Nanobody substitutions against an actinomycete Tyr recombinase domain

The binder covered a surface of helices and loops on a Tyr recombinase domain-containing protein from Actinomycetes, a surface that mixed acidic side chains, nonpolar patches and exposed backbone. All structures and outcomes described here were predicted by modelling, and none was checked by experiment.

Target sequence: MRDIIEVMLGTATRIGEALAIRQCDVDLAADPPRVSITGTLVVHNGASVFRQEHPKTHESNRVIALPLFAVDVIRGRLELIDPDDDEHLLFFTRNGTPLTPHNVSGE

Starting nanobody: EVQLQASGGGLVQAGGSLRLSCAASRSLYGVYLMGWYRQAPGKQRELVASITFSGRTKYPDSVKGRFAISRDNAENTVYLQMNSLKPEDTAVYYCNTRYGSNRQFWGQGTQVTVSS

Predicted starting complex, target first:
């Protein structure tokens, strides 16, 4: 939970956007390090969660330079992911499934 | 771009030891995963050790207990200590760093030859 809040603060994102960040959206080799915001998590029928990609004609698509505290958090999350699974979310349940905003606020 | 300089290879008798070094041209601060891979002639490149920024390590069974990876972030260097070397460890060894977004960088290989 703290890690999600720090990423939201470091990126000025809503929780659904922060929970939708994937490994392929992160570039810690850039100067400055950055993340692309390309989608959000959507809860369907109160039960299922899926990532909804933003349209390419991008009002919501943006690239954000990361402050050092957010780099620290994101680097730690990347360590938990198969480095070859480009589309894996940074934040996930212990079963590898998407988190919902309710899961984050409850836990 | 990041350049990686691997060194420390050579010829060694079975049962001997070598220490490989991989120096990075810039800070390892953003590197979440570093690894050593090897490739013998006619074989696919395989992972032999990896280490995360936090210090967690992984090894395949073929080298577990004999190889130890470490990183020195202040010196921008990753090491592979190889003990109890066997002829089947003969290969070109490569170091690798990963920054996310499929941003990974490879060093030039260093030859390790283990004679019987």
């Amino acid at each position: 939970m703290r890690d999600i809040i720090e990423v939201m603060l470091g990126t000025a994102t809503r929780i659904g956007e922060a929970l939708a960040i994937r490994q392929c959206d992160v570039d810690l080799a850039a100067d400055p390090p950055r993340v692309s915001i390309t989608g959000t998590l959507v809860v369907h029928n109160g039960a299922s969660v899926f990532r909804q990609e933003h349209p390419k004609t991008h009002e919501s698509n943006r690239v954000i330079a990361l402050p050092l505290f957010a780099v620290d958090v994101i680097r730690g999350r990347l360590e938990l992911i198969d480095p070859d699974d480009d589309e894996h979310l940074l934040f996930f349940t212990r079963n590898g499934t998407p988190l919902t905003p309710h899961n984050v606020s409850g836990e | 771009e990041v350049q990686l300089q691997a060194s420390g290879g050579g010829l060694v008798q079975a049962g001997g030891s070598l220490r490989l070094s991989c120096a990075a041209s810039r800070s390892l601060y953003g590197v979440y995963l570093m690894g050593w891979y090897r490739q013998a002639p006619g074989k696919q490149r395989e992972l032999v050790a990896s280490i995360t920024f936090s210090g967690r390590t992984k090894y395949p069974d073929s080298v577990k207990g004999r190889f130890a990876i470490s990183r020195d972030n202040a010196e921008n260097t990753v090491y592979l200590q190889m003990n109890s070397l066997k002829p089947e460890d003969t290969a070109v060894y490569y170091c690798n760093t990963r920054y996310g977004s499929n941003r990974q960088f490879w060093g030039q290989g260093t030859q390790v030859t283990v004679s019987s």

Residues are numbered sequentially along each chain, without an antibody scheme. At the start, the binder's CDR1 lay across the target helix running from L68 to E79, CDR2 gathered around target E79, and CDR3 reached the target loops at D27–A29 and P83–D84. Each mutant was compared with its parent, the best design up to that point.

Mutant 1. S101N, in CDR3, came out ahead in the prediction. The serine had only grazed target Q23 and C24. The asparagine formed backbone-to-backbone hydrogen bonds with target Q23 and V26 and rested against C24 and D27. Because these bonds used the main chain, the new residue probably helped by settling the loop into a shape that matched the target. This mutant became the parent.

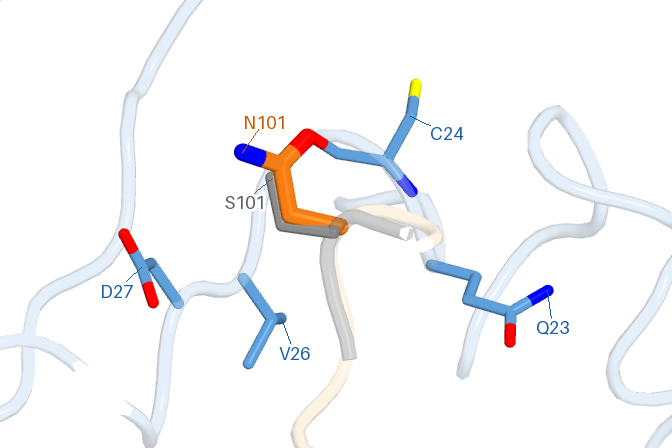
S101N beside target Q23, C24, V26 and D27, with the old side chain gray, the new one orange and target residues blue. Throughout, dashed lines are the polar contacts of just the one model drawn; the text counts only contacts that most of the models share.

Mutant 2. With V31A, in CDR1, the modelled interaction became much stronger. The valine had brushed target R75, whereas the alanine made no lasting contact. Binder N101 and R103 also lost their packing on target C24 and D27, respectively. The contacts do not explain the gain, though removing a branched side chain may have eased the loop's fit. V31A was carried forward.

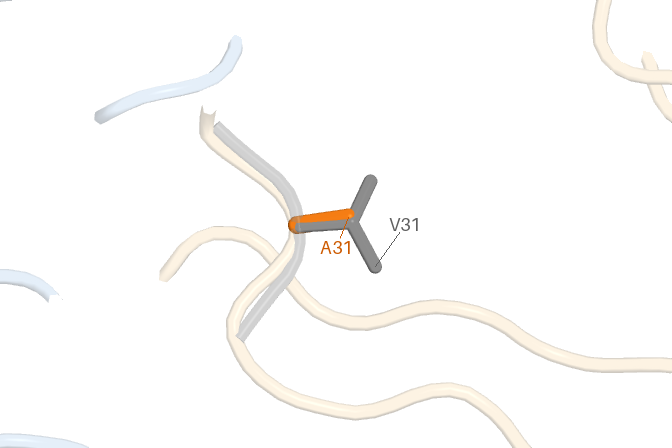
V31A, with no target residue near enough to be drawn.

Mutant 3. G100S+N101S fell far behind in the prediction. Binder S100 gained a hydrogen bond to the backbone of target V26, but S101, now against target Q23 and D86, lacked both of the asparagine's backbone bonds. Binder Y99 also lost its backbone bond to target L28. One new bond apparently could not repay this disruption of CDR3, and neither substitution was kept.

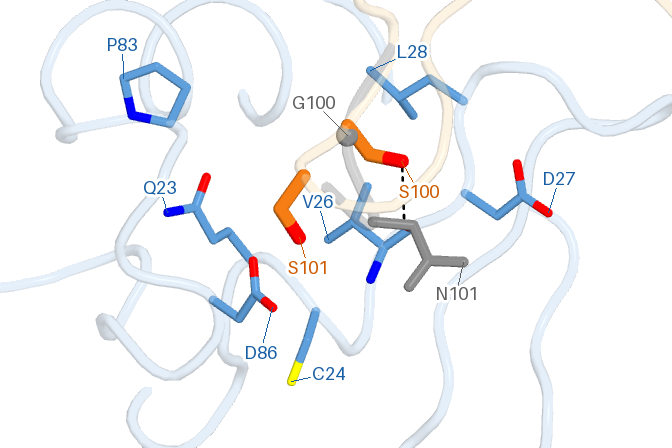
G100S+N101S near target Q23, V26, L28 and D86, with the old binder laid onto the new pose.

Mutant 4. F53D, in CDR2, made the modelled interaction much weaker and left no reliable pose. The phenylalanine had lain against target R75 while its backbone bonded to E79. Aspartate might seem a good partner for arginine, but it removed the ring and would have put a negative charge near target E79, either of which could explain the loss.

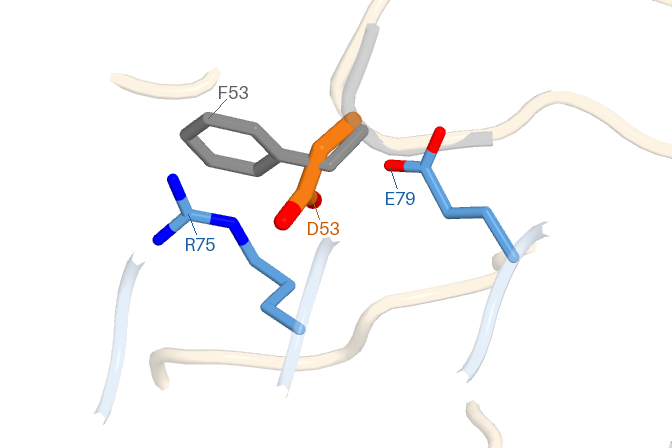
F53D near target R75 and E79, laid onto the parent's pose.

Mutant 5. S54F also finished far behind in the prediction, with no dependable placement of the binder. The serine had hydrogen-bonded to target E79 through both its backbone and its hydroxyl. Phenylalanine could not supply the hydroxyl bond, and its bulk probably suited this polar spot poorly.

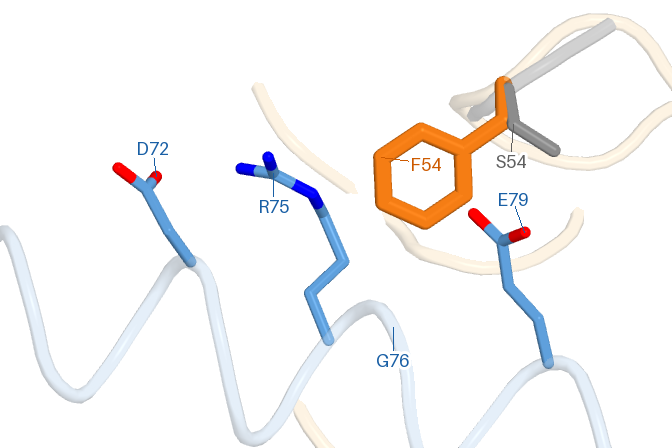
S54F near target D72, R75, G76 and E79, laid onto the parent's pose.

Mutant 6. Y29F+Y99W came out level in the prediction. In CDR1, F29 gave up the tyrosine's hydrogen bond to target D72 and its contact with L68, but packed against V71 and R75. In CDR3, W99 preserved the backbone bond to target L28 and the packing on L28 and A29. Both sites seemed to tolerate another aromatic ring, although opposing effects could have cancelled. The parent stayed.

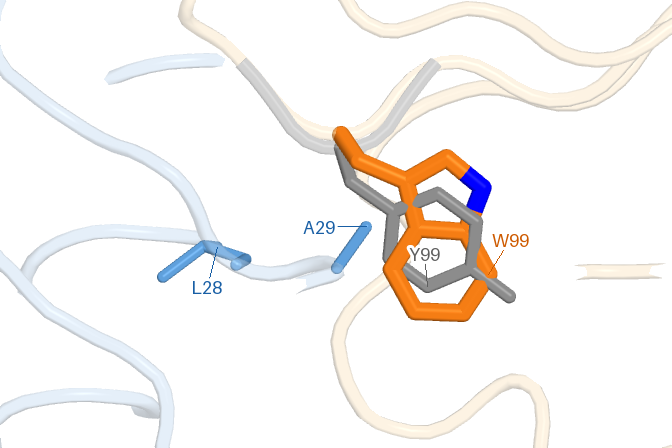
The Y99W substitution beside target L28 and A29.

Mutant 7. For F53W+R98M, the modelled interaction got weaker. Binder W53 retained the phenylalanine's contacts with target R75 and E79. In CDR3, M98 still touched target P83 but lost the arginine's hydrogen bond to that residue's backbone and its salt bridge to D84. These losses offered the likelier explanation, though the pair did not isolate them.

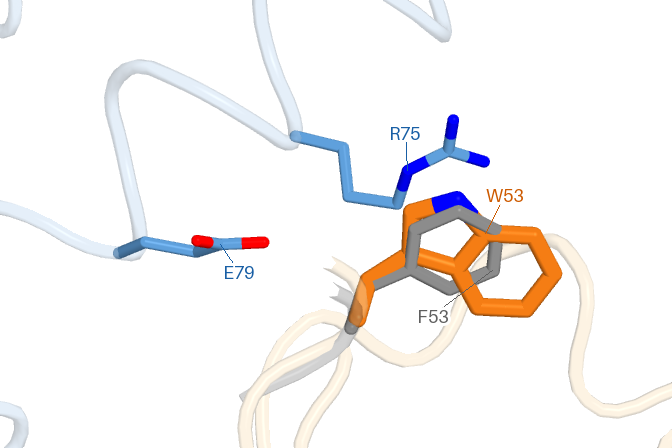
The F53W substitution beside target R75 and E79.

Mutant 8. Y29G left the design far behind in the prediction. The glycine kept the backbone bond to target R75 but lost the packing on L68 and V71 and the hydrogen bond to D72. Since phenylalanine had been tolerated here in mutant 6, the ring probably mattered more than the hydroxyl.

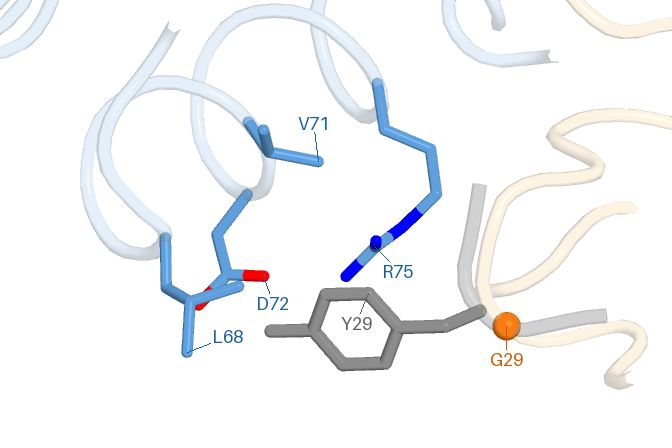
Y29G facing target L68, V71, D72 and R75.

Mutant 9. T52S+R98K gave a much weaker modelled interaction and no trustworthy pose. In the parent, binder T52 had packed against target E79, while R98 had engaged both P83 and D84. Serine lacks threonine's methyl group, and lysine keeps the charge without arginine's broad array of hydrogen-bond donors. Either conservative change could have been responsible.

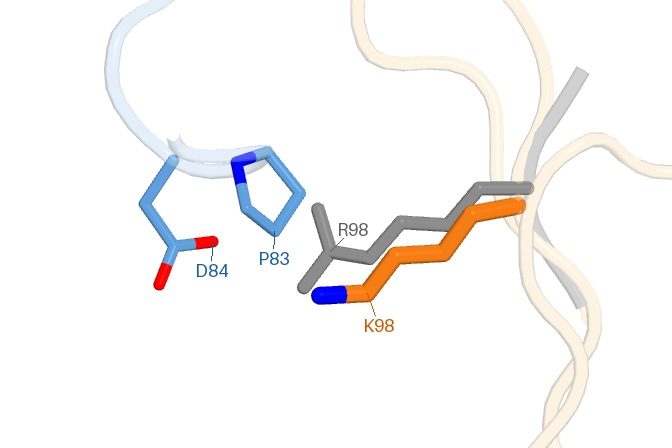
The R98K substitution near target P83 and D84, laid onto the parent's pose.

Mutant 10. R98V put the design far behind in the prediction. The short valine scarcely reached target P83 and made neither the hydrogen bond to its backbone nor the salt bridge to D84. Binder Y29 also lost its backbone bond to target R75. This single substitution supported the inference that the site needed arginine's combination of reach, charge and hydrogen bonding.

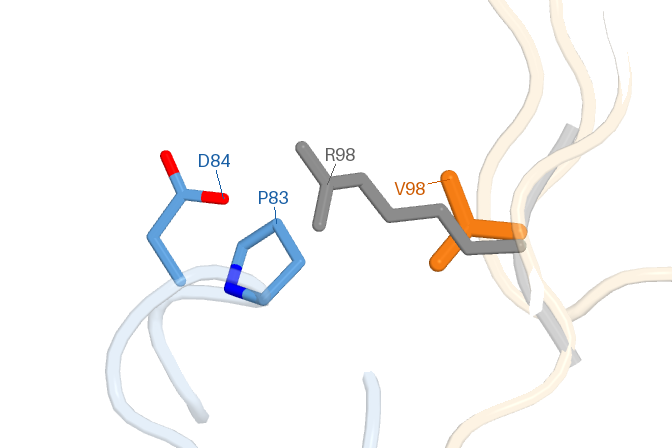
R98V opposite target P83 and D84.

Mutant 11. The modelled interaction weakened greatly with G30D, in CDR1. Like the glycine, the aspartate only skimmed target L28 and R75, forming no salt bridge, and neighbouring binder Y29 lost its packing on target V71. An unpaired charge beside nonpolar target residues was a plausible cause.

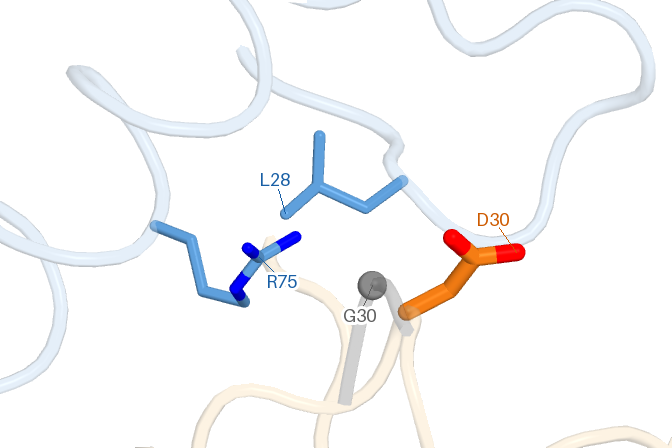
G30D near target L28 and R75.

Mutant 12. Y99F+N101G trailed far behind in the prediction and yielded no convincing pose. Both parent residues had tied the CDR3 backbone to the target, Y99 at L28 and N101 at Q23 and V26. Glycine may have made the loop too flexible to hold that pairing, but a cost from losing the tyrosine hydroxyl could not be excluded.

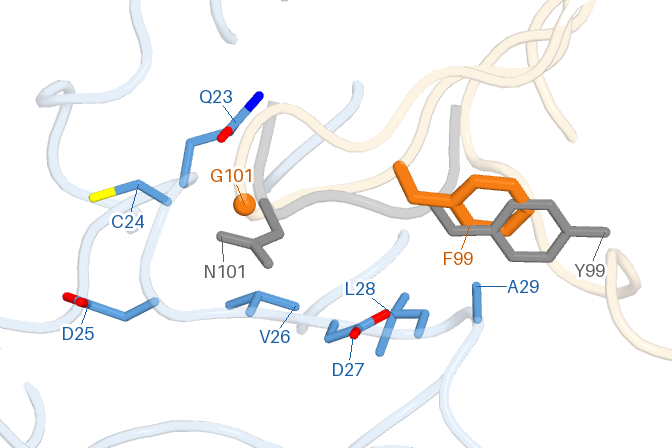
Y99F+N101G along target Q23 to A29, laid onto the parent's pose.

Mutant 13. G30Y+F105Y made the modelled interaction stronger. Where glycine had hardly made contact, binder Y30 packed against target L28, P33, L68 and V71, while Y105 in CDR3 kept the phenylalanine's contact with target A29. Binder R26 gained hydrogen bonds to the backbone of target L28 and A30, although binder Y29 lost its contact with V71. Covering this nonpolar patch was the likeliest source of the gain, but neither substitution was tested alone. Both entered the parent.

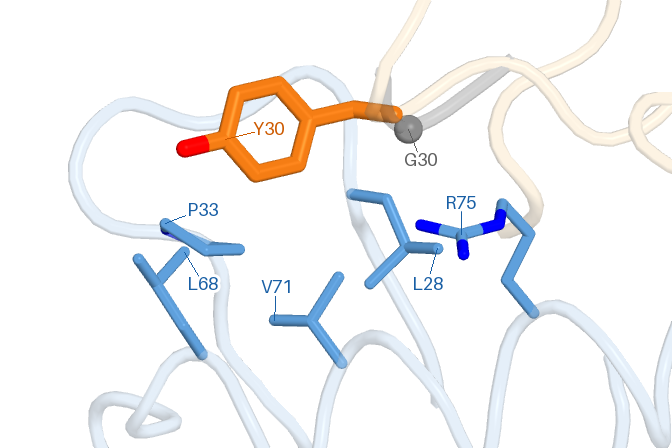
The G30Y substitution among target L28, P33, L68, V71 and R75.

Mutant 14. Y32E+Y99W came out far behind in the prediction. In CDR1, the tyrosine had packed against target L78 and E79, but the glutamate retained only L78. Binder W99 kept the contacts of Y99, while R26 lost part of its hold on target L28 and A29. Tryptophan had been tolerated in an earlier parent, so the more probable cause was exchanging a ring for a negative charge near target E79.

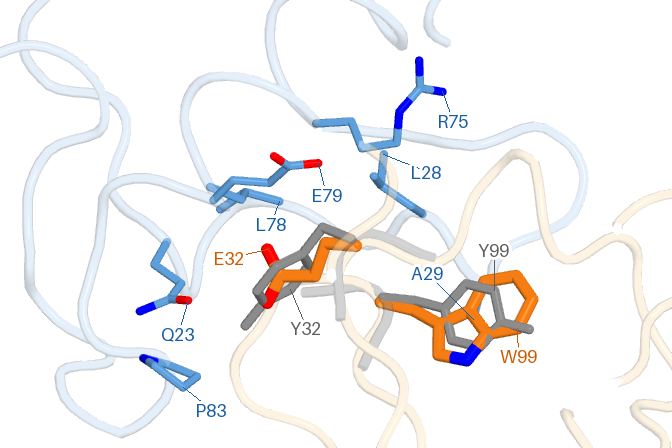
Y32E+Y99W near target Q23, L28, A29, L78 and E79.

Mutant 15. With L33I+N101K, the modelled interaction was much weaker. In CDR1, I33 packed against target P83 as the leucine had. Binder K101 touched target D86 but lost the backbone bonds to Q23 and V26, and binder N102 lost its packing on D86. A salt bridge gained between binder R103 and target D27 did not compensate. The lost backbone pairing looked responsible, although isoleucine may have contributed.

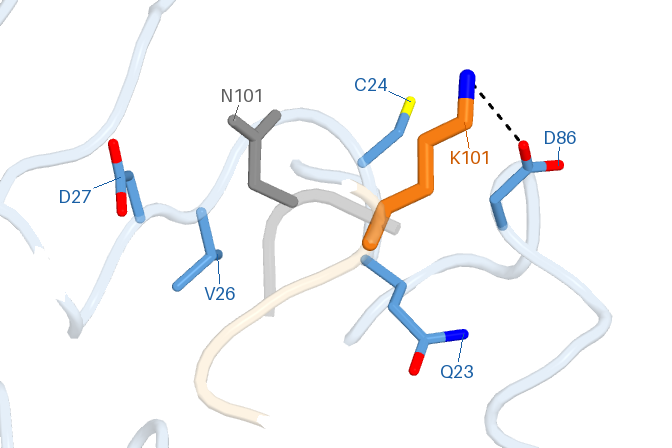
The N101K substitution near target Q23, C24, V26, D27 and D86.

Mutant 16. F53Y+N101D ended far behind in the prediction, without a credible pose. It added a hydroxyl to the binder ring that had lain on target R75, and placed a negative charge where asparagine had rested against target D27. Repulsion from that aspartate was plausible, but the two effects could not be separated. The parent was retained.

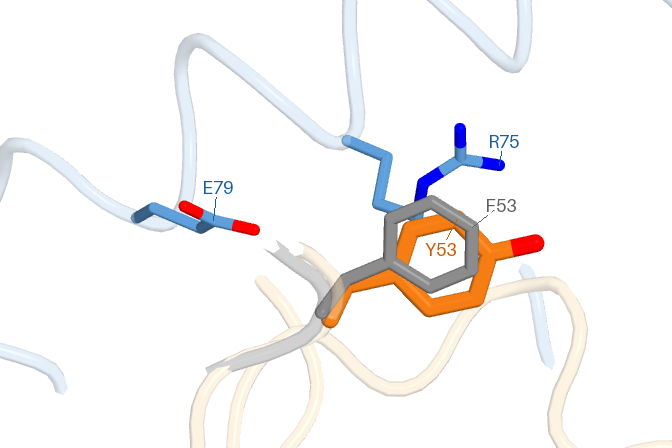
The F53Y substitution near target R75 and E79, laid onto the parent's pose.

The best design was mutant 13, carrying G30Y+V31A+S101N+F105Y. It came out far ahead of the starting nanobody in the prediction, with a confidently modelled interface.

Final sequence: EVQLQASGGGLVQAGGSLRLSCAASRSLYYAYLMGWYRQAPGKQRELVASITFSGRTKYPDSVKGRFAISRDNAENTVYLQMNSLKPEDTAVYYCNTRYGNNRQYWGQGTQVTVSS

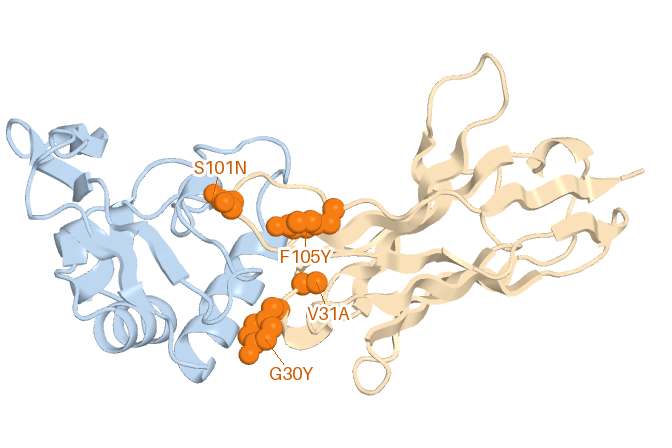
The final complex, with the target pale blue, the binder pale orange and side chains that differ from the start as orange spheres.

Against this target, the predictions favored aromatic residues in CDR1: a ring at binder position 29 along the helix, tyrosine at 30 over target L28, P33, L68 and V71, and tyrosine at 32 against target L78 and E79. Between them, alanine was preferred to valine at 31. In CDR2, they favored phenylalanine at 53 on target R75 and a small hydrogen-bond donor, serine, at 54 beside target E79. In CDR3, they favored arginine at 98 for target P83 and D84, and an aromatic residue at 99 with asparagine at 101, both pairing with the target's backbone.

The predictions argued against stripping the ring from binder position 29, placing a bulky ring at 54, or replacing R98 or N101, although N101 was only ever replaced alongside another substitution. Every mutant that added an acidic residue, at binder position 30, 32, 53 or 101, fell far behind, consistent with a target surface already rich in negative charge.